The target is a bacterial YdhG-like domain-containing protein, and the sequence used here may represent one domain of it.

Target sequence: MTQPAPADDPDTGRRQVEGFIDRFSPEIADRVRACRAALRRRLPTANELVYDNYNALAIGYAPAERTSDAVVSLAIYPRGILLYFIRGASLPDPDGLLKGAGSRGRHVPMPGPETLDDPGVAALLASALAEAPRPMPESGAGRTIVKSISAKQRPRRPATQEPA

The binder is a 71-residue minibinder that starts as: MSFVELTKEEIRILIKEILFMIDWLDNSDYAGVRKRARRLLANPDEVTPEDLEFLEYMMEELSEAQEEMAE

The predicted pose of the binder on its target:
């Protein structure tokens, strides 16, 4: 399913994302909710751009609605959560916290919301926001926007029984 | 259900996911996969059933490799 939510229910995107999160194990789902809440507190005006992908659920935090607008994302896998910096390769990283080798993106593990309280991670986030092409809005509440749902997906939990 | 039953837009999204994972892994063993995926993205009308089987296989392999490195 790749279509947006029905027009007469403004909470449909939010409910869809709750459903995506619920497919993970209870432990991962609880951690995702806590991390998502922590990011929302830090970035209250950001839109959540949500991609329910083949191998992961991605929730990007962006000042606008284009995929390229995202500054930082949660990448949620069956066994863990990453805080993903879309332009991480260009960020100052004096503490050597960033992992990854791709041309642009970098990440840190995000086992819980307290990751954002680490001074090095907080500095990375601040740098990412400062270097972003567009600033976060100064007021208002961001929306949750489901951008795409992959037609095929790997299981979000360890297999405990075979699919029918 | 195989990739062969998917729409062109659904396939385009999956190819972009493959390209993202190849970049993320930064492993030269996937250079041929990247080249083929880019060609298919640029030429959606030329995608064959054999291409779709290849993409389906590679999607699973890349996903496993990415998840393993993300731990």
């Amino acid at each position: 399913m790749t279509q947006p939510a029905p027009a007469d229910d403004p909470d449909t995107g939010r409910r869809q994302v709750e459903g995506f999160i619920d497919r993970f194990s209870p432990e991962i789902a609880d951690r995702v909710r806590a991390c998502r809440a922590a990011l929302r507190r830090r970035l209250p005006t950001a839109n959540e751009l949500v991609y329910d992908n083949y191998n992961a659920l991605a929730i990007g935090y962006a000042p606008a609605e284009r995929t390229s607008d995202a500054v930082v994302s949660l990448a949620i896998y069956p066994r863990g959560i990453l805080l993903y910096f879309i332009r991480g390769a260009s960020l100052p990283d004096p503490d050597g916290l960033l992992k990854g080798a791709g041309s642009r993106g970098r990440h840190v593990p995000m086992p819980g919301p307290e990751t954002l309280d680490d001074p090095g991670v907080a500095a990375l986030l601040a740098s990412a926001l400062a270097e972003a092409p567009r600033p976060m809005p100064e007021s208002g509440a961001g929306r949750t926007i489901v951008k795409s749902i992959s037609a095929k997906q790997r299981p979000r939990r360890p297999a405990t029984q075979e699919p029918a | 259900m195989s990739f062969v039953e998917l729409t062109k837009e659904e396939i385009r999204i999956l190819i972009k996911e493959i390209l993202f994972m190849i970049d993320w892994l930064d492993n030269s063993d996937y250079a041929g996969v990247r080249k083929r995926a880019r060609r298919l993205l640029a030429n959606p009308d030329e995608v064959t059933p054999e291409d779709l089987e290849f993409l389906e296989y590679m999607m699973e392999e890349l996903s496993e490799a990415q998840e393993e490195m993300a731990e």

The site combines target strands bearing Tyr77, Leu82, Tyr84 and His107 with loops around Tyr54, Gly102 and Ser150 to Arg154. The starting binder meets it through its N-terminal loop and its first and third helices. All structures and binding changes described here are computed predictions, not measurements.

## Candidate 1

Applied to the starting design, Glu64 to Asp is predicted to favor binding. This third-helix residue keeps its salt bridge to target Arg154, while binder Glu60 gains a backbone hydrogen bond to that arginine and binder Trp24 gains contacts with target Leu82 and His107. The shorter acid may let the helices settle more snugly. This candidate becomes the running best.

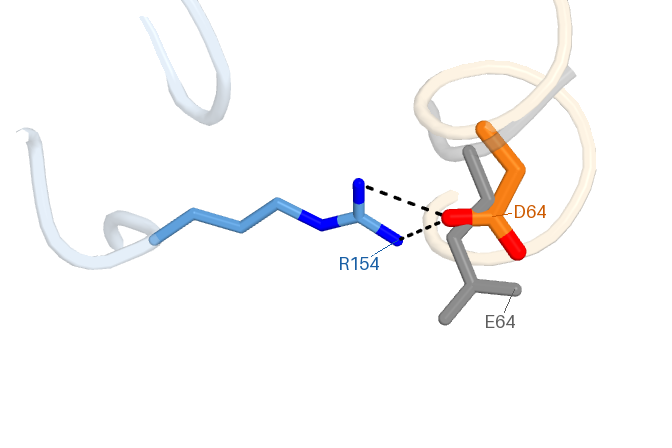
Glu64 to Asp beside target Arg154, with the old side chain gray, the new one orange and target residues blue. The close-ups each come from a single predicted structure, whose polar contacts are dashed; the description keeps to bonds found in a majority of the models.

## Candidate 2

With Leu14 to His and Ser63 to Asp, predicted binding goes down sharply, and the binder cannot be placed reliably. In the running best, Leu14 only grazes the target, whereas Ser63 nestles against target Tyr54, Asn55 and Arg154. A larger, charged group may fit poorly there, though either edit could be responsible.

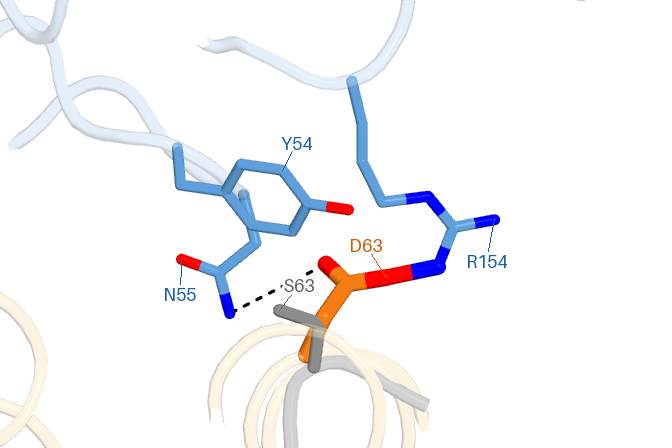
Ser63 to Asp, with target Tyr54, Asn55 and Arg154.

## Candidate 3

The variant with Glu17 to Gln and Asp23 to Asn is modelled to engage the target more strongly than the running best. Both edits neutralize first-helix acids. Gln17 preserves the hydrogen bonds to target Ser150 and the Tyr54 backbone, which apparently need no charge, and Asn23 stays peripheral. Target His107 trades contact with binder Trp24 for binder Met69. The contacts do not clearly explain the gain. Both edits carry forward.

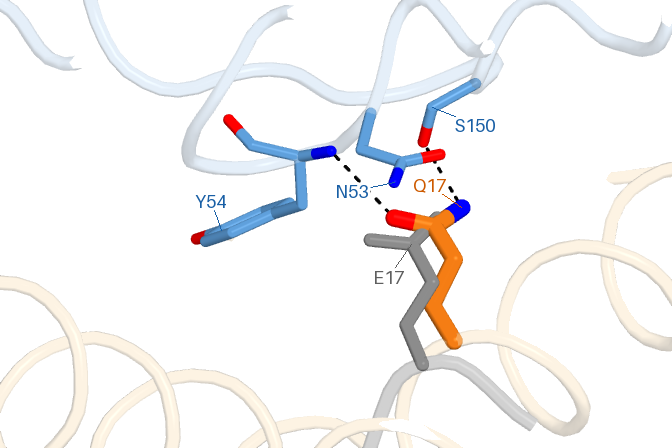
Glu17 to Gln, with target Asn53, Tyr54 and Ser150.

## Candidate 4

Trp24 to Ser and Ala70 to Arg are tried; binding drops steeply, per the model, and no dependable pose emerges. Serine removes the large ring that covers target Leu82 and Tyr84, while arginine puts a long, charged chain where alanine meets target Tyr77 and Leu82. Either could disrupt this nonpolar patch, and neither is kept.

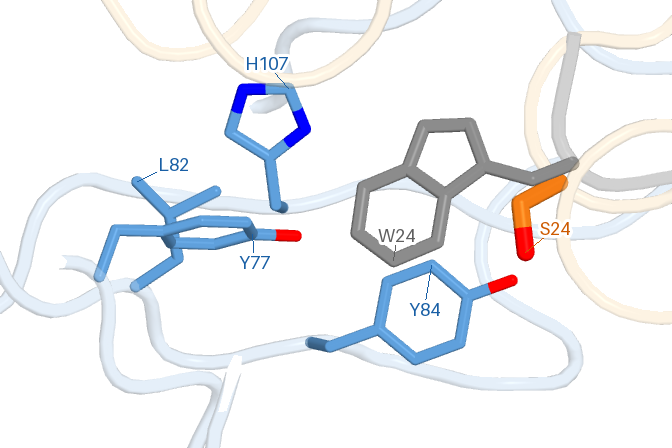
Trp24 to Ser, laid onto the earlier design's pose, with target Tyr77, Leu82, Tyr84 and His107.

## Candidate 5

Applied to the running best, Glu60 to Tyr with Ser63 to Ala strongly disfavors predicted binding, leaving the binder's placement uncertain. Binder Glu60 hydrogen-bonds to target Tyr54 and forms a salt bridge with target Arg154. Tyrosine cannot supply that charge, a plausible cause, although losing the nearby serine hydroxyl may also matter.

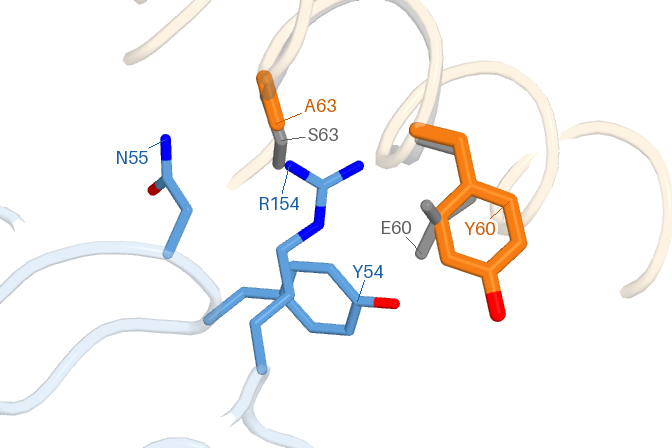
Glu60 to Tyr and Ser63 to Ala, laid onto the earlier design's pose, with target Tyr54, Asn55 and Arg154.

## Candidate 6

With Gln17 to Ile and Asp64 to Gln, computed binding goes far down, and no clear bound arrangement is found. Isoleucine cannot make the side-chain hydrogen bonds to target Tyr54 and Ser150, and glutamine cannot maintain the salt bridge to target Arg154. Both losses may contribute.

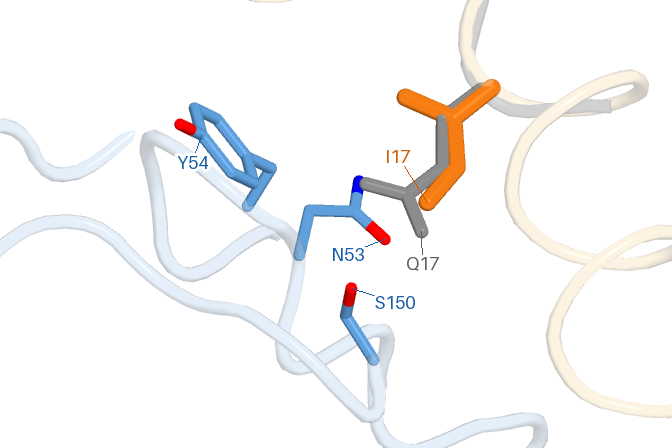
Gln17 to Ile, laid onto the earlier design's pose, with target Asn53, Tyr54 and Ser150.

## Candidate 7

The variant with Phe3 to Trp and Ser63 to Asn is predicted to engage the target much less strongly than the running best. Trp3, in the binder's opening loop, still rests on target Lys152, although binder Met1 shifts its contacts. Asn63 gains a hydrogen bond to target Asn55 but loses touch with Arg154. The larger side chain may disturb the fit around that arginine, but its effect is not isolated.

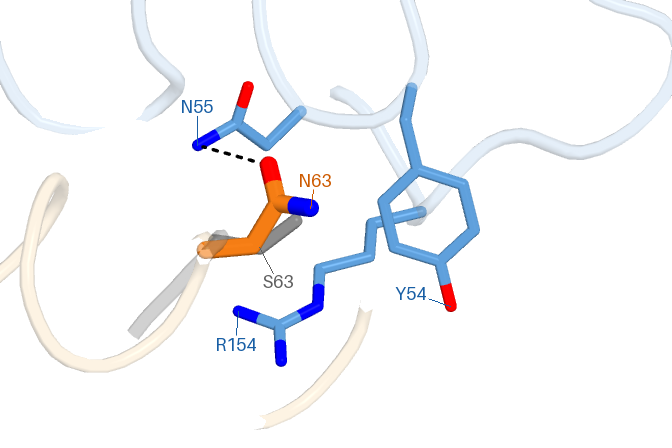
Ser63 to Asn, with target Tyr54, Asn55 and Arg154.

## Candidate 8

Glu60 to Arg and Glu67 to Lys are tried; modelled binding drops heavily, with no trustworthy pose. Both original glutamates form salt bridges with target Arg154. Reversing their charges probably turns attraction into repulsion along this face of the third helix.

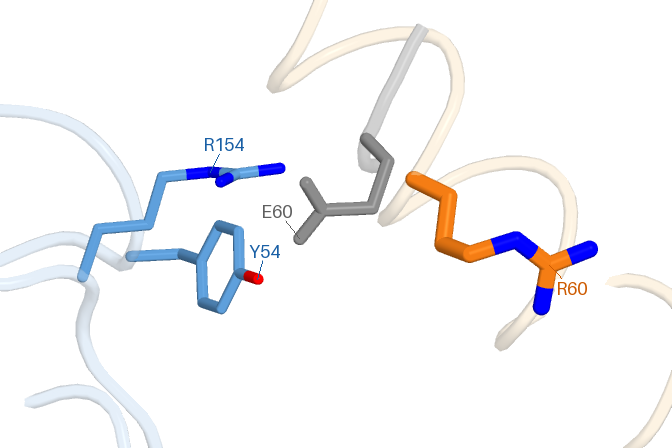
Glu60 to Arg, with target Tyr54 and Arg154.

## Candidate 9

Applied to the running best, Trp24 to Phe is predicted to be about binding-neutral. The smaller ring stays on target Tyr84 and exchanges Leu82 for Ile86 and Gly105, while binder Met69 picks up target Leu82. Either aromatic side chain seems able to cover this surface. The running best keeps tryptophan.

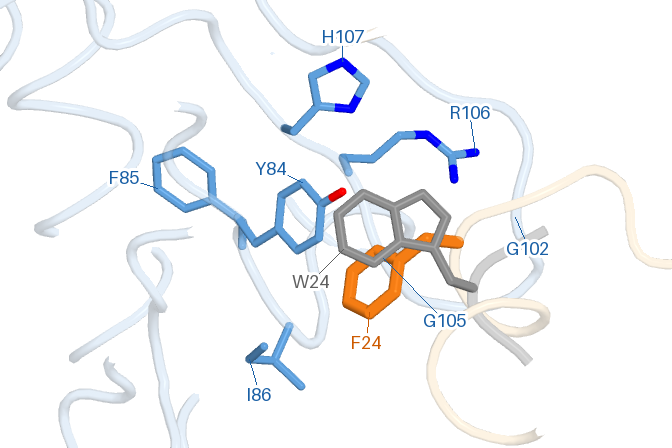
Trp24 to Phe, with target residues including Tyr84, Ile86, Gly105 and His107.

## Candidate 10

With Ala70 to Ile, expected binding essentially stays put. Near the end of the third helix, isoleucine retains contact with target Tyr77 and Leu82 and also reaches Arg79 and Gly80. There appears to be room for nonpolar bulk but little reward for it, and alanine remains.

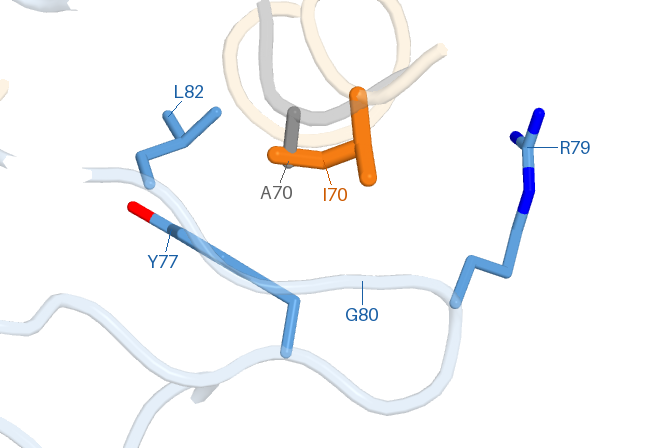
Ala70 to Ile, with target Tyr77, Arg79, Gly80 and Leu82.

## Candidate 11

The variant with Gln17 to Ile and Leu25 to Tyr is computed to engage the target far less strongly than the running best, and its position is unresolved. Binder Leu25 only skims target Ala101 and Gly102. A second large loss involving Ile17 points toward the missing glutamine hydrogen bonds, although tyrosine's bulk could also interfere.

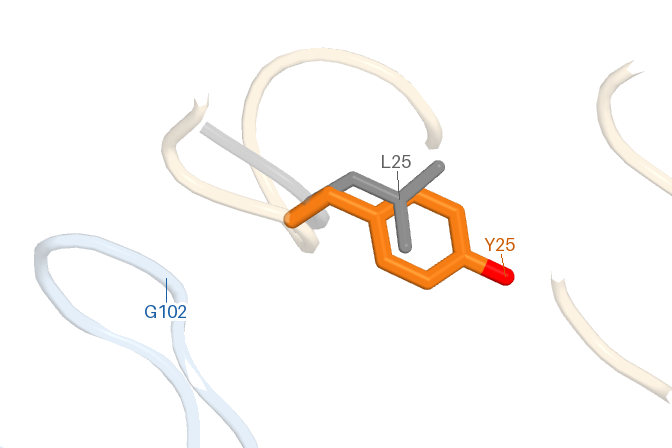
Leu25 to Tyr, laid onto the earlier design's pose, with target Gly102.

## Candidate 12

Leu14 to Tyr and Glu67 to Arg are tried; binding drops, per the model. Tyr14 makes fuller contact than leucine, including hydrogen bonds to the target backbone at Ala151 and Lys152, but binder Phe3 and Leu6 lose hold of that lysine. Arg67 replaces a salt bridge with a positive charge beside target Arg154. Repulsion plausibly outweighs whatever the tyrosine adds.

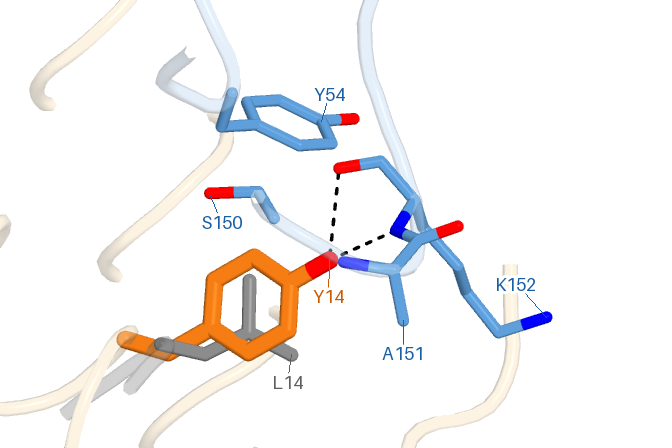
Leu14 to Tyr, with target Tyr54, Ser150, Ala151 and Lys152.

## Candidate 13

Applied to the running best, Glu10 to Phe with Glu71 to Gln greatly disfavors modelled binding. In the first helix, Phe10 fails to keep the contact with target Ala151, and binder Met1 and Phe3 lose their packing against the target. The terminal Gln71 still touches target Arg79 but forms no salt bridge. Loosening at either end of the binder could account for the decline.

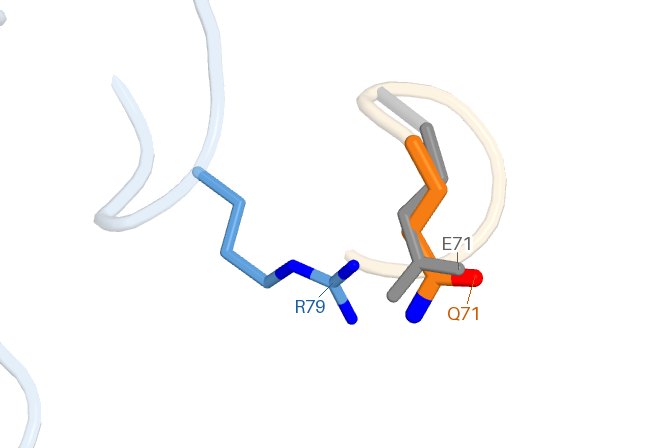
Glu71 to Gln, with target Arg79.

## Candidate 14

With Leu14 to Ile, predicted binding stays about level. Leucine lightly brushes target Tyr54, Ser150 and Lys152, and isoleucine brushes only Ser150. A conservative swap at so marginal a contact seems to matter little, and it is not adopted.

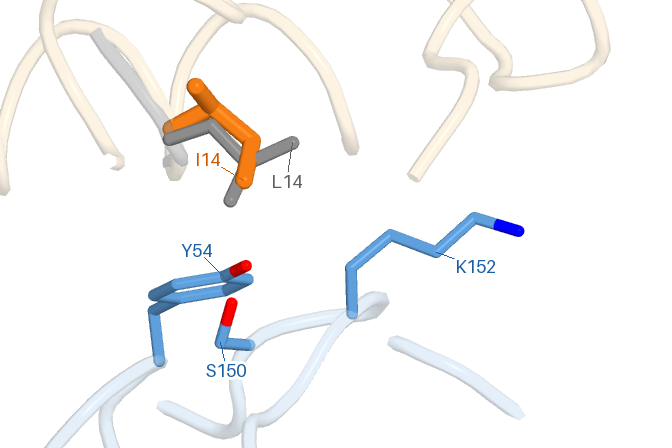
Leu14 to Ile, with target Tyr54, Ser150 and Lys152.

## Candidate 15

The variant with Met69 to Phe and Ala70 to Gly is expected to engage the target less strongly than the running best. Methionine lies against target His107, whereas phenylalanine makes only glancing contact. Glycine gives up alanine's contacts with target Tyr77 and Leu82 and may also fray the helix end. Neither edit is kept.

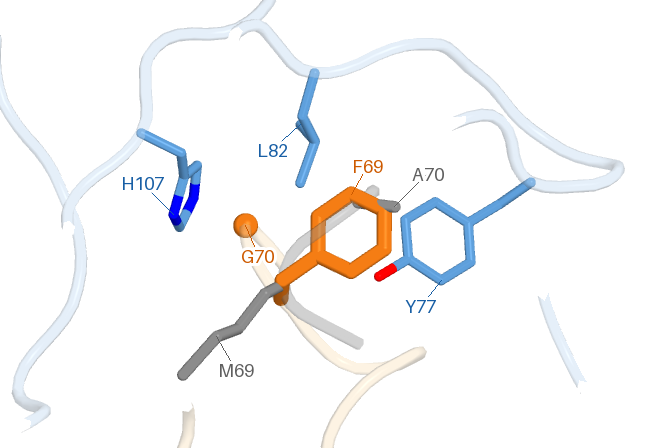
Met69 to Phe and Ala70 to Gly, with target Tyr77, Leu82 and His107.

## Candidate 16

Ile13 to Asn and Asn23 to Asp are tried; binding rises, per the model. In the first helix, Asn13 replaces packing against target Ser148 with faint contacts to Thr2, Ser148 and Ser150. Asp23 restores the starting residue near target Gly102 and Ser103, and binder Trp24 regains its packing and hydrogen bond with target His107. Asparagine may suit its polar surroundings better than isoleucine, but neither edit can be credited alone. Both carry forward.

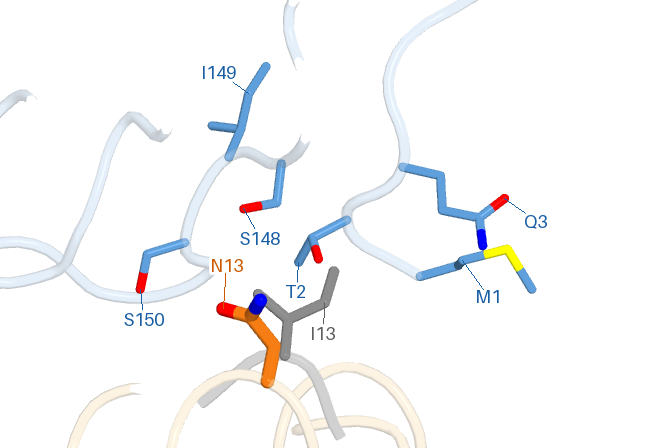
Ile13 to Asn, with target residues including Thr2, Ser148 and Ser150.

## The resulting design

Candidate 16 is the overall best, with predicted binding far better than that of the start. Its net edits are Ile13 to Asn, Glu17 to Gln and Glu64 to Asp.

Final sequence: MSFVELTKEEIRNLIKQILFMIDWLDNSDYAGVRKRARRLLANPDEVTPEDLEFLEYMMEELSDAQEEMAE

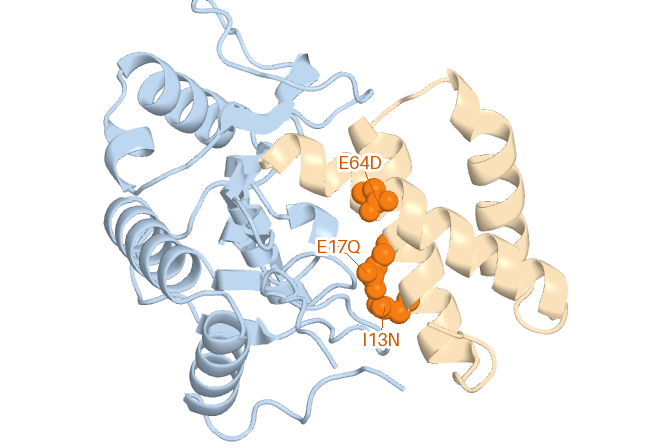
The final complex, with the target pale blue, the binder pale orange and side chains that differ from the start as orange spheres.

## What this target wants

The predictions favor acids at binder positions 60, 64 and 67 around target Arg154, with aspartate preferred over glutamate at 64 and a small serine retained at 63. Binder position 17 suits a hydrogen-bonding side chain such as glutamine, facing target Ser150 and the Tyr54 backbone. Against the target's strands, the binder does well with tryptophan or phenylalanine at 24, methionine at 69, and alanine or isoleucine at 70.

The predictions disfavor designs that put positive charge near target Arg154, enlarge binder residue 63, make 17 nonpolar, remove the ring at 24, place glycine or arginine at 70, or replace binder Glu10 and Glu71 together. All these cautions come from paired edits, so the share owed to each position remains an inference.